Engineer: The target is an SMI1/KNR4 family protein from Curtobacterium: MRQRQTTGVERRQLDALAITPEGFRYPERFQQALAQQPLPEITPFMWLSEYEDQATNWAEIVATQFPARTLVPFAKHEDTDDVFCFEATDHSGNPPVHIIHTFTTPGWEYRGTWSTFDVWWEEMEEQHAAWLAEQEAEED

The starting antibody Fv, numbered sequentially along each chain, is: VH: EVQLVESGAEVKKPGSSVKVSCKASGYTFTDYSIHWVRQAPGQGLEWMGGILPKYDITYYAQKFQGRVTITADESTSTAYMELSSLRSEDTAVYYCARRDVYIYNAMDVWGQGTTVTVSS VL: QSALTQPASVSGSLGQSVTISCTGTSSDFFFISVVSWYQQHPGKAPNLMIYETNRASGVSNRFSGSKSGNTASLTISGLQAEDEADYYCSSLNDDEEIVFGGGTKLTVL

Folding the sequences together gives this model.
């Protein structure tokens, strides 16, 4: 059984490089997030870089299940099969982010897109704030 | 220009079958799924099933499982829907529609519709 | 198929705005984010207006889509006579089926 270990900045950068398709470039704001210690809070979502091997494992899952796509997974919903992936055919350094529902028949996996990582992150921050407000209300 | 052109109207007797064609043009046929949606007179839209030619995968709504057969011919860029054991309640307009399963989850191009009338 | 609930009819006067709702009955966190909206004039095929919150190509900016919780909304501003039509939302359900709402008849007064 593998215990959870703290992933340092260097570990997260190496894990991202391990799954990088030819020509793909990560957005600058994503690279800045990977450099933070701890990673920015986005509950109820999680960064795949938070845990050792998660990014690599999810990259293999997505590539195996949807071989017609070229995707780089980087985050997911904690409690569902929904995975956030960069569109890796976009080599501009500012790719769209798709939400991909895994463990489904090909043709049913696409669940939405944000035009850039920054737009995605603004929505995740908004949903994280809403989650925090809901937690405070439940504690009262 | 992306187009879907369906076969002409049909009048059928109960118990028979109908096969509607949907010829696609203006795009790479195998990159999109083709779906069949029917609309009975005065009623809403009802999905029947579809086909994704790239993977040779067919989809069927549970309601039509066993009565509908959906196929495609890549050489002619044509999809087909065959509905068997027809009844009067199968009288409807039958649409084909293209769905982008990779970037949009929507039916962005529709055929003109094929009227199928089932009468005794 | 999963139900998507729409009002049966809505009305508005020329130049006003109307909103048509589409509420899902079963979903995970992102279920409603895959809702699309179609306009259908009598005797015509449906026409894609909105996918998720984006306008389809060639669709007037008077049409906008939004979502909140398990409800998607289509808003039509500056109502014109040609907006009088039936409007359907559509989404995916947990059984890998495409579902449509029952449709909303928009009357422009």
């Amino acid at each position: 059984m593998r215990q959870r270990q703290t992933t340092g900045v260097e570990r997260r950068q190496l894990d991202a490089l391990a799954i990088t398709p030819e020509g793909f470039r990560y957005p600058e704001r994503f690279q800045q997030a990977l450099a933070q210690q701890p990673l920015p809070e986005i509950t109820p979502f999680m960064w795949l870089s938070e845990y050792e091997d998660q990014a690599t494992n999810w990259a293999e899952i997505v590539a195996t299940q949807f071989p017609a796509r070229t995707l780089v997974p980087f985050a997911k919903h904690e409690d569902t099969d929904d995975v956030f992936c960069f569109e890796a055919t976009d080599h501009s350094g500012n790719p769209p982010v798709h939400i991909i529902h895994t463990f489904t028949t090909p043709g049913w996996e696409y669940r939405g897109t944000w035009s850039t990582f920054d737009v995605w992150w603004e929505e995740m921050e908004e949903q994280h704030a809403a989650w925090l407000a809901e937690q405070e209300a439940e504690e009262d | 220009e992306v187009q879907l052109v369906e076969s002409g109207a049909e009048v059928k007797k109960p118990g028979s079958s109908v096969k509607v064609s949907c010829k696609a043009s203006g795009y790479t046929f195998t990159d999109y799924s083709i779906h069949w949606v029917r609309q009975a007179p005065g009623q809403g839209l009802e999905w029947m099933g579809g086909i994704l030619p790239k993977y040779d995968i067919t989809y069927y709504a549970q309601k039509f499982q066993g009565r509908v057969t959906i196929t495609a011919d890549e050489s002619t860029s044509t999809a087909y829907m065959e509905l068997s054991s027809l009844r009067s309640e199968d009288t409807a307009v039958y649409y084909c529609a293209r769905r982008d399963v990779y970037i949009y989850n929507a039916m962005d191009v529709w055929g003109q519709g094929t009227t199928v009338t089932v009468s005794s | 198929q999963s139900a998507l609930t729409q009002p049966a009819s809505v009305s508005g006067s020329l130049g006003q705005s109307v909103t048509i709702s589409c509420t899902g009955t079963s979903s995970d966190f992102f279920f409603i984010s895959v809702v699309s909206w179609y306009q259908q004039h009598p005797g015509k095929a449906p026409n894609l207006m909105i996918y998720e919150t984006n306008r389809a190509s060639g669709v007037s900016n008077r049409f906008s889509g939004s979502k909140s919780g398990n409800t998607a909304s289509l808003t039509i501003s500056g109502l014109q006579a040609e907006d009088e039509a039936d409007y359907y939302c559509s989404s995916l359900n947990d059984d890998e089926e495409i579902v449509f709402g029952g449709g909303t008849k928009l009357t422009v007064l």

Analyst: All structures and outcomes here are computed predictions, not measurements.

Engineer: Is heavy-chain R99Y with light-chain L92N worth synthesizing for tighter binding?

Analyst: No, it is predicted to bind worse. Originally, heavy-chain R99 hydrogen-bonds to the target's G107 backbone, and light-chain L92 rests against target W108. The variant cannot be placed reliably, so losing these contacts is only a possible cause.

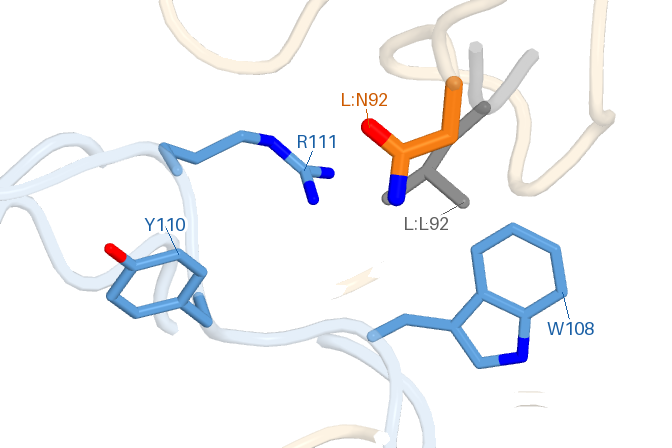
Light-chain L92N near target W108, Y110 and R111, with the old side chain gray, the new orange and target residues blue. Only one of the repeated predictions is pictured each time, with dashes for its possible hydrogen bonds; the text follows the consensus of the predictions, so the two can differ.

Engineer: Tell me whether heavy-chain Y104N with light-chain S33Y gains or loses affinity.

Analyst: It gains substantial predicted affinity and becomes the parent sequence. Light-chain S33 hydrogen-bonds to the target's R111 backbone; tyrosine instead lies against target I99, W114 and E123 and hydrogen-bonds to E123 and Q127. Light-chain D28 also gains a salt bridge to target R111. Heavy-chain 104 only grazes target Y110 either way. Tyrosine's ring and hydroxyl plausibly suit its partly nonpolar, partly polar patch, but neither replacement is tested alone.

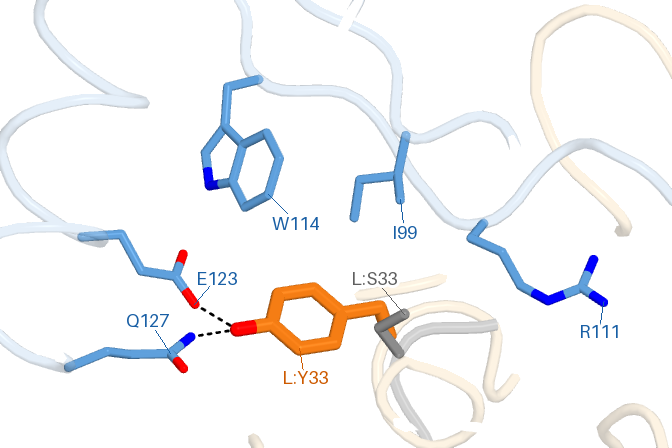
Light-chain S33Y near target I99, R111, W114, E123 and Q127.

Engineer: How would light-chain V34Y/E52M change the interaction?

Analyst: It would greatly weaken it in the prediction. Light-chain V34 touches target Y110 and R111, while light-chain E52 hydrogen-bonds to that tyrosine. No dependable placement emerges, but the larger residue at 34 may crowd the site, and methionine hydrogen-bonds poorly.

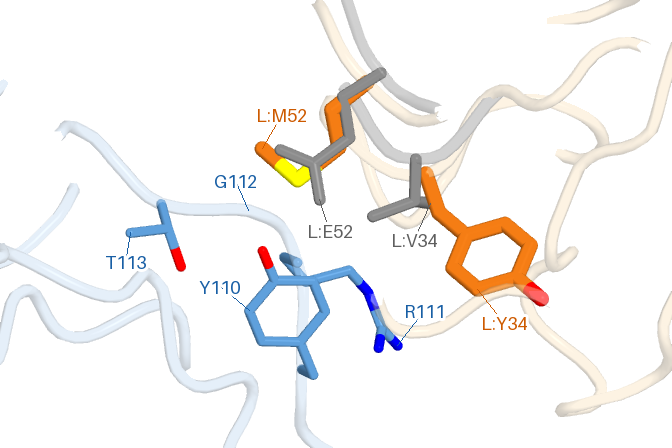
Light-chain V34Y/E52M, overlaid on the parent's pose, near target Y110 and R111.

Engineer: Does heavy-chain I57Q with light-chain E52W/E96F/E97S weaken or strengthen binding?

Analyst: It sharply weakens predicted binding. In the parent, heavy-chain I57 contacts target T105 and P106, light-chain E52 and E96 hydrogen-bond to target Y110 and T105 respectively, and light-chain E97 brushes target W108. The new arrangement is uncertain, though aromatic rings probably cannot reproduce the glutamates' bonds.

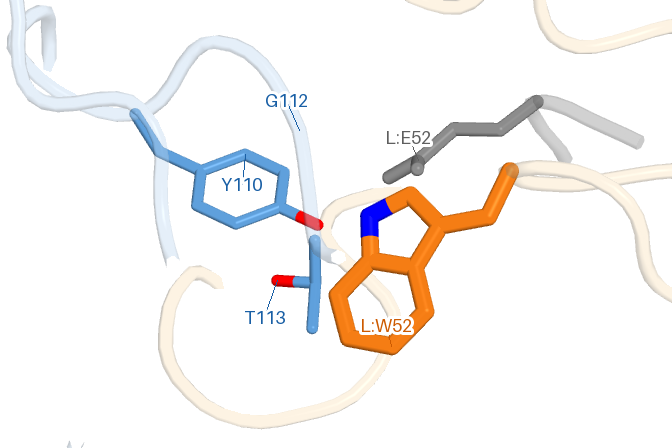
Light-chain E52W, overlaid on the parent's pose, near target Y110, G112 and T113.

Engineer: Could heavy-chain V101S/Y102G with light-chain D28F/F29V weaken the interaction?

Analyst: Yes, modelled binding is far weaker. Heavy-chain 101 and 102 lose their backbone hydrogen bonds to target R69, perhaps because glycine loosens the loop. Light-chain 28 loses its salt bridge, and 29 leaves target F45 and H77. The antibody shifts, also separating light-chain F30 from target F45, D82 and F84.

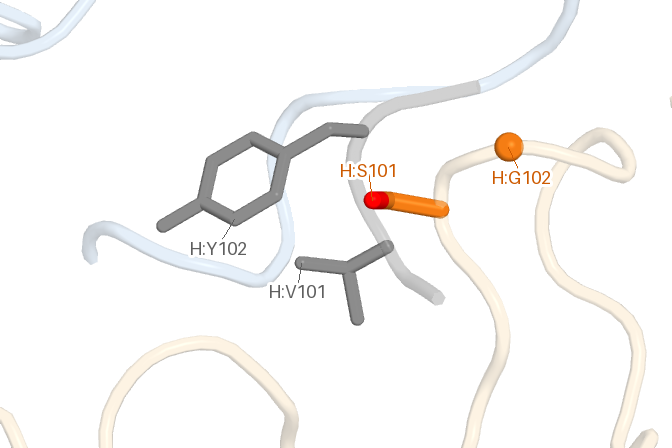
Heavy-chain V101S/Y102G, with the parent overlaid on the variant's pose.

Engineer: Is heavy-chain Y59F/Y102L with light-chain F29Y/L92I worth synthesizing?

Analyst: Likely yes: predicted binding improves, and it becomes the parent sequence. Heavy-chain F59 trades a hydrogen bond to the target's P106 backbone for contact with T105, keeping W108. Heavy-chain L102 leaves target A68 but retains its backbone bond to R69. Light-chain Y29 keeps target F45 and H77, while light-chain I92 touches target R111 as well as W108. These replacements may refine the fit, but their contributions cannot be separated.

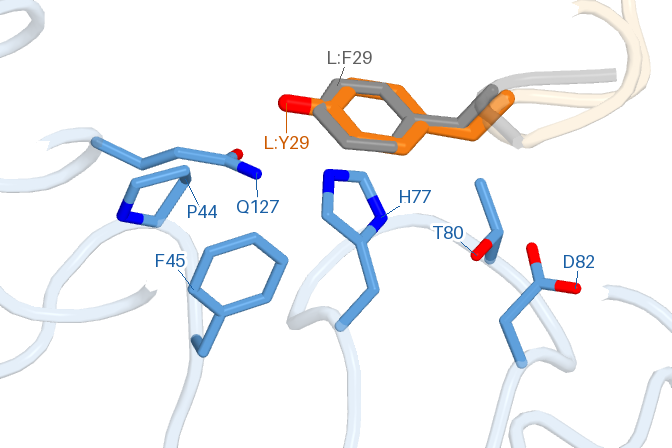
Light-chain F29Y near target F45, H77 and D82.

Engineer: Tell me whether heavy-chain I103V/N104V gains or loses affinity.

Analyst: It loses a great deal of predicted affinity. Heavy-chain 103 keeps its backbone bond to target Y110, while 104 loses only a glancing touch there. Light-chain Y29 also leaves target F45, but these changes hardly explain so large a drop.

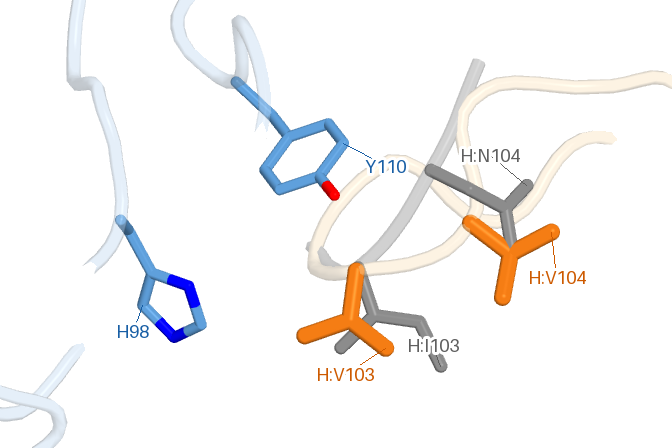
Heavy-chain I103V/N104V near target H98 and Y110.

Engineer: How would light-chain Y29N/F30L change the interaction?

Analyst: It is expected to weaken it. Asparagine loses tyrosine's contacts with target F45 and H77. Leucine keeps target F45 but misses D82, F84 and I99, suggesting that smaller side chains cannot span this largely hydrophobic patch.

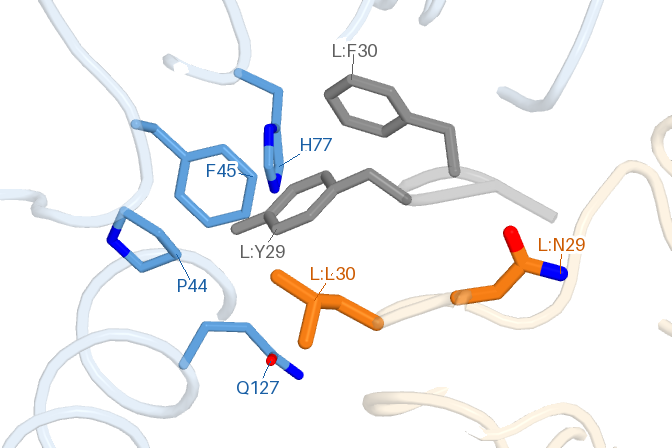
Light-chain Y29N/F30L near target F45 and H77, with the parent overlaid on the variant's pose.

Engineer: Does heavy-chain I103V with light-chain I92V weaken or strengthen binding?

Analyst: It weakens computed binding. Heavy-chain 103 again keeps its backbone bond to target Y110. Light-chain V92 retains target W108 but loses R111, so isoleucine's extra carbon may provide useful reach, although either replacement could be responsible.

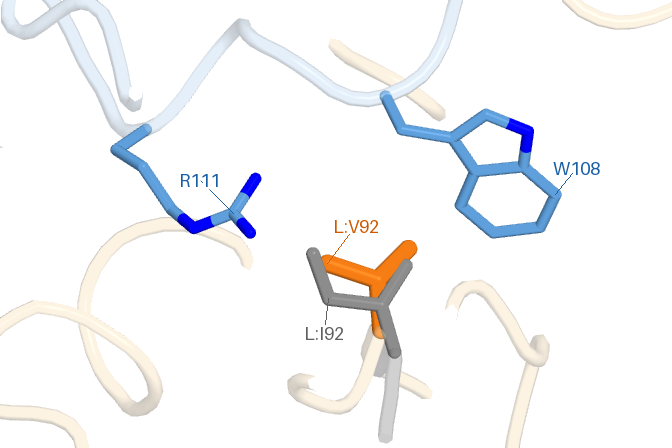
Light-chain I92V near target W108 and R111.

Engineer: Could light-chain Y29L/F30W weaken the interaction?

Analyst: Yes, that is the prediction. Light-chain 29 loses target F45 and H77. Tryptophan gives up target D82 and reaches W114 and Q127, just as light-chain Y33 loses its hold on those two. The larger ring may simply displace its neighbour.

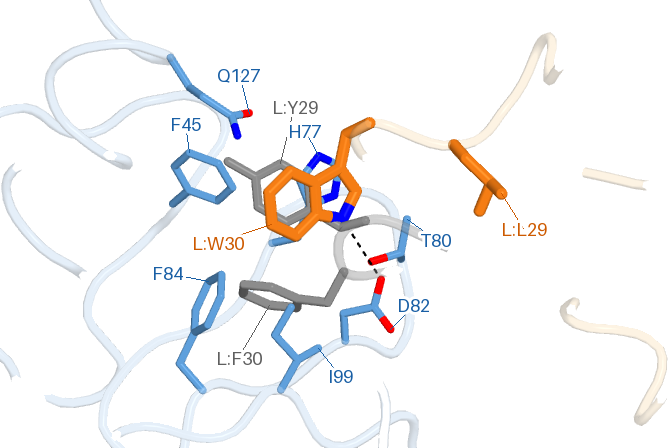
Light-chain Y29L/F30W near target F45, F84 and I99, with the parent overlaid on the variant's pose.

Engineer: Is heavy-chain Y55V with light-chain V34H worth synthesizing?

Analyst: No, it is expected to bind far worse. Heavy-chain 55 loses only a faint contact with target A68. Light-chain H34 keeps target R111 but loses Y110, and light-chain Y33 loses target W114 and its bond to E123. As with tyrosine earlier, a ring at 34 may fit poorly.

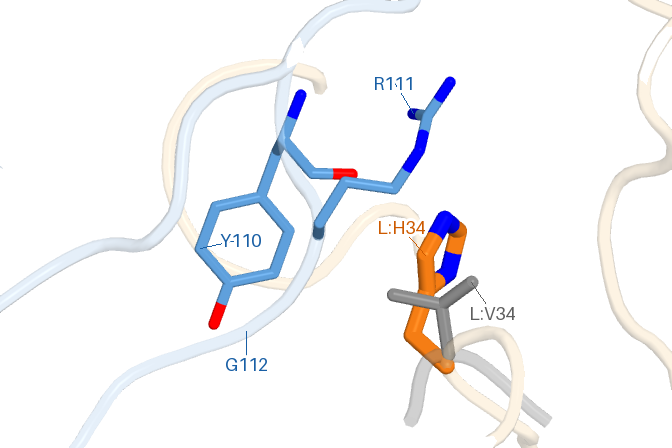
Light-chain V34H near target Y110, R111 and G112.

Engineer: Tell me whether heavy-chain L102I/N105R with light-chain D28I/Y29L gains or loses affinity.

Analyst: Predicted affinity falls steeply. Heavy-chain I102 keeps target R69 and adds A68, while heavy-chain 105 loses a marginal contact with target Y110. Light-chain 28 has no stable partner either way. Light-chain 29 disengages and F30 loses target F84, so disturbed aromatic packing may contribute.

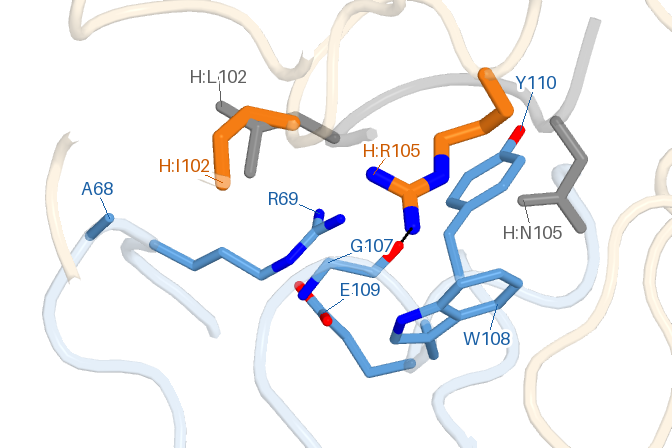
Heavy-chain L102I/N105R near target A68, R69 and Y110.

Engineer: How would heavy-chain F59Y/N104Y change the interaction?

Analyst: It would greatly weaken modelled binding. Both replacements restore starting residues. Heavy-chain Y59 regains its bond to the target's P106 backbone but loses T105, and heavy-chain 104 stops grazing target Y110. The contacts leave the size of the loss unexplained; an added hydrogen bond guarantees nothing.

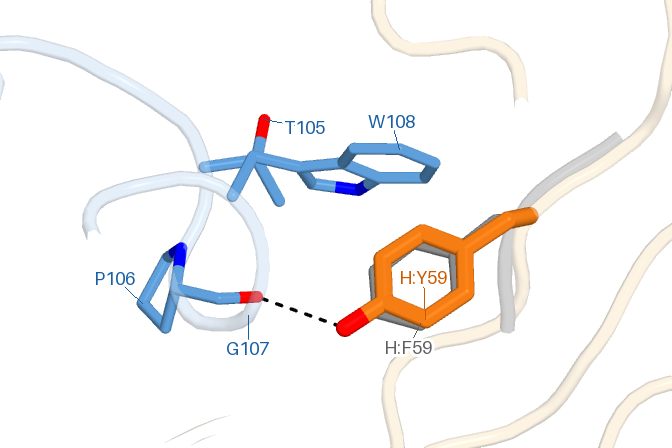
Heavy-chain F59Y near target T105, P106 and W108.

Engineer: Does heavy-chain I57Y/F59Y with light-chain Y29R/E96D weaken or strengthen binding?

Analyst: It weakens predicted binding severely. Both tyrosines add contact with target P106, and light-chain R29 and D96 form salt bridges with target D82 and R111 respectively. However, light-chain 96 loses its bonds to target T105, and light-chain 29 and F30 leave target F45 and nearby residues. The new charge pairs apparently cannot compensate.

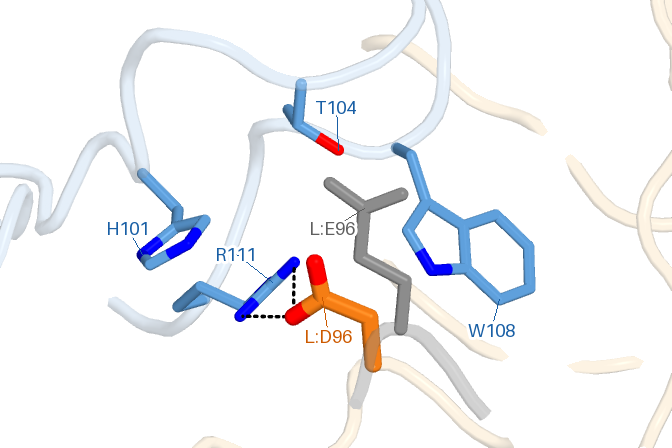
Light-chain E96D near target T104, W108 and R111, with the parent overlaid on the variant's pose.

Engineer: Could heavy-chain V101F/L102D/N104Y with light-chain Y29K weaken the interaction?

Analyst: Yes, computed binding is much weaker. Heavy-chain F101 touches target R69, and heavy-chain Y104 meets target H98 and Y110, but both backbone bonds to R69 disappear. Heavy-chain D102 and light-chain K29 find no lasting partners. The antibody shifts and light-chain F30 loses target D82, F84 and I99, suggesting disruption across both chains.

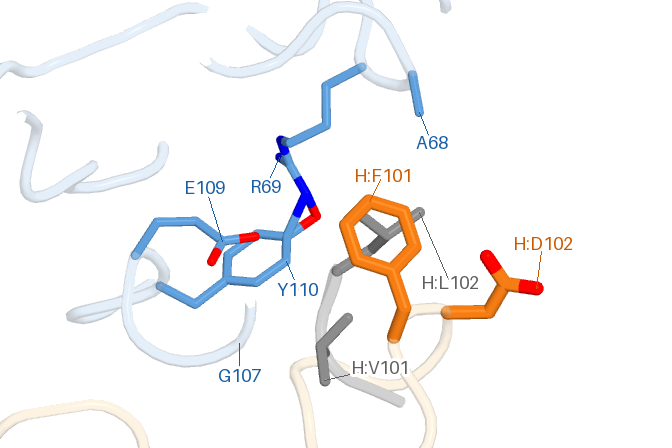
Heavy-chain V101F/L102D near target A68, R69, G107 and Y110.

Engineer: Which design is best overall?

Analyst: The one carrying heavy-chain Y59F/Y102L/Y104N and light-chain F29Y/S33Y/L92I, with a confidently modelled interface and far better predicted binding than the start: VH: EVQLVESGAEVKKPGSSVKVSCKASGYTFTDYSIHWVRQAPGQGLEWMGGILPKYDITFYAQKFQGRVTITADESTSTAYMELSSLRSEDTAVYYCARRDVLINNAMDVWGQGTTVTVSS VL: QSALTQPASVSGSLGQSVTISCTGTSSDYFFIYVVSWYQQHPGKAPNLMIYETNRASGVSNRFSGSKSGNTASLTISGLQAEDEADYYCSSINDDEEIVFGGGTKLTVL

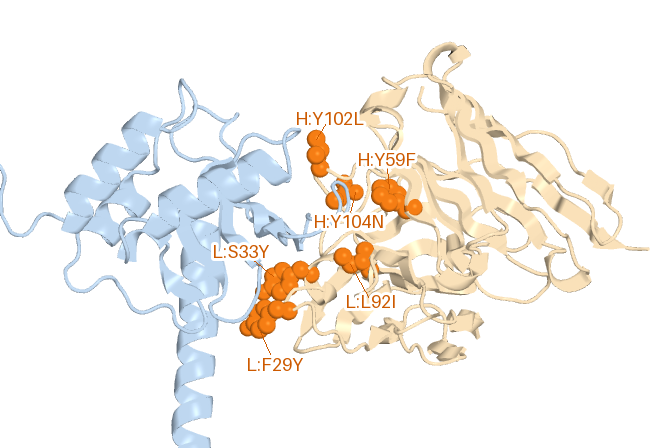
The final complex, with the target pale blue, the binder pale orange and side chains differing from the start as orange spheres.

Engineer: What does this target want from a binder?

Analyst: The predictions favor light-chain aromatics: Y29 against target F45 and H77, F30 across target F45, F84 and I99, and Y33 beside target W114, hydrogen-bonding to E123 and Q127.

Around target W108, they favor hydrophobic side chains: heavy-chain W47 and F59, and light-chain I92 and I98. Compact light-chain V34 suits target Y110 and R111, and light-chain E52 and E96 supply hydrogen bonds to target Y110 and T105. Heavy-chain R99 bonds to the target's G107 backbone, while heavy-chain V101, L102 and I103 hold target R69 and Y110 through their own backbones. Heavy-chain N104 accompanies the better designs, for unclear reasons.

Every variant combines replacements, so individual preferences remain inferences. Still, the predictions discourage rings at light-chain 34, nonaromatic residues at light-chain 29, removing those two glutamates, and trading aromatic packing for salt bridges.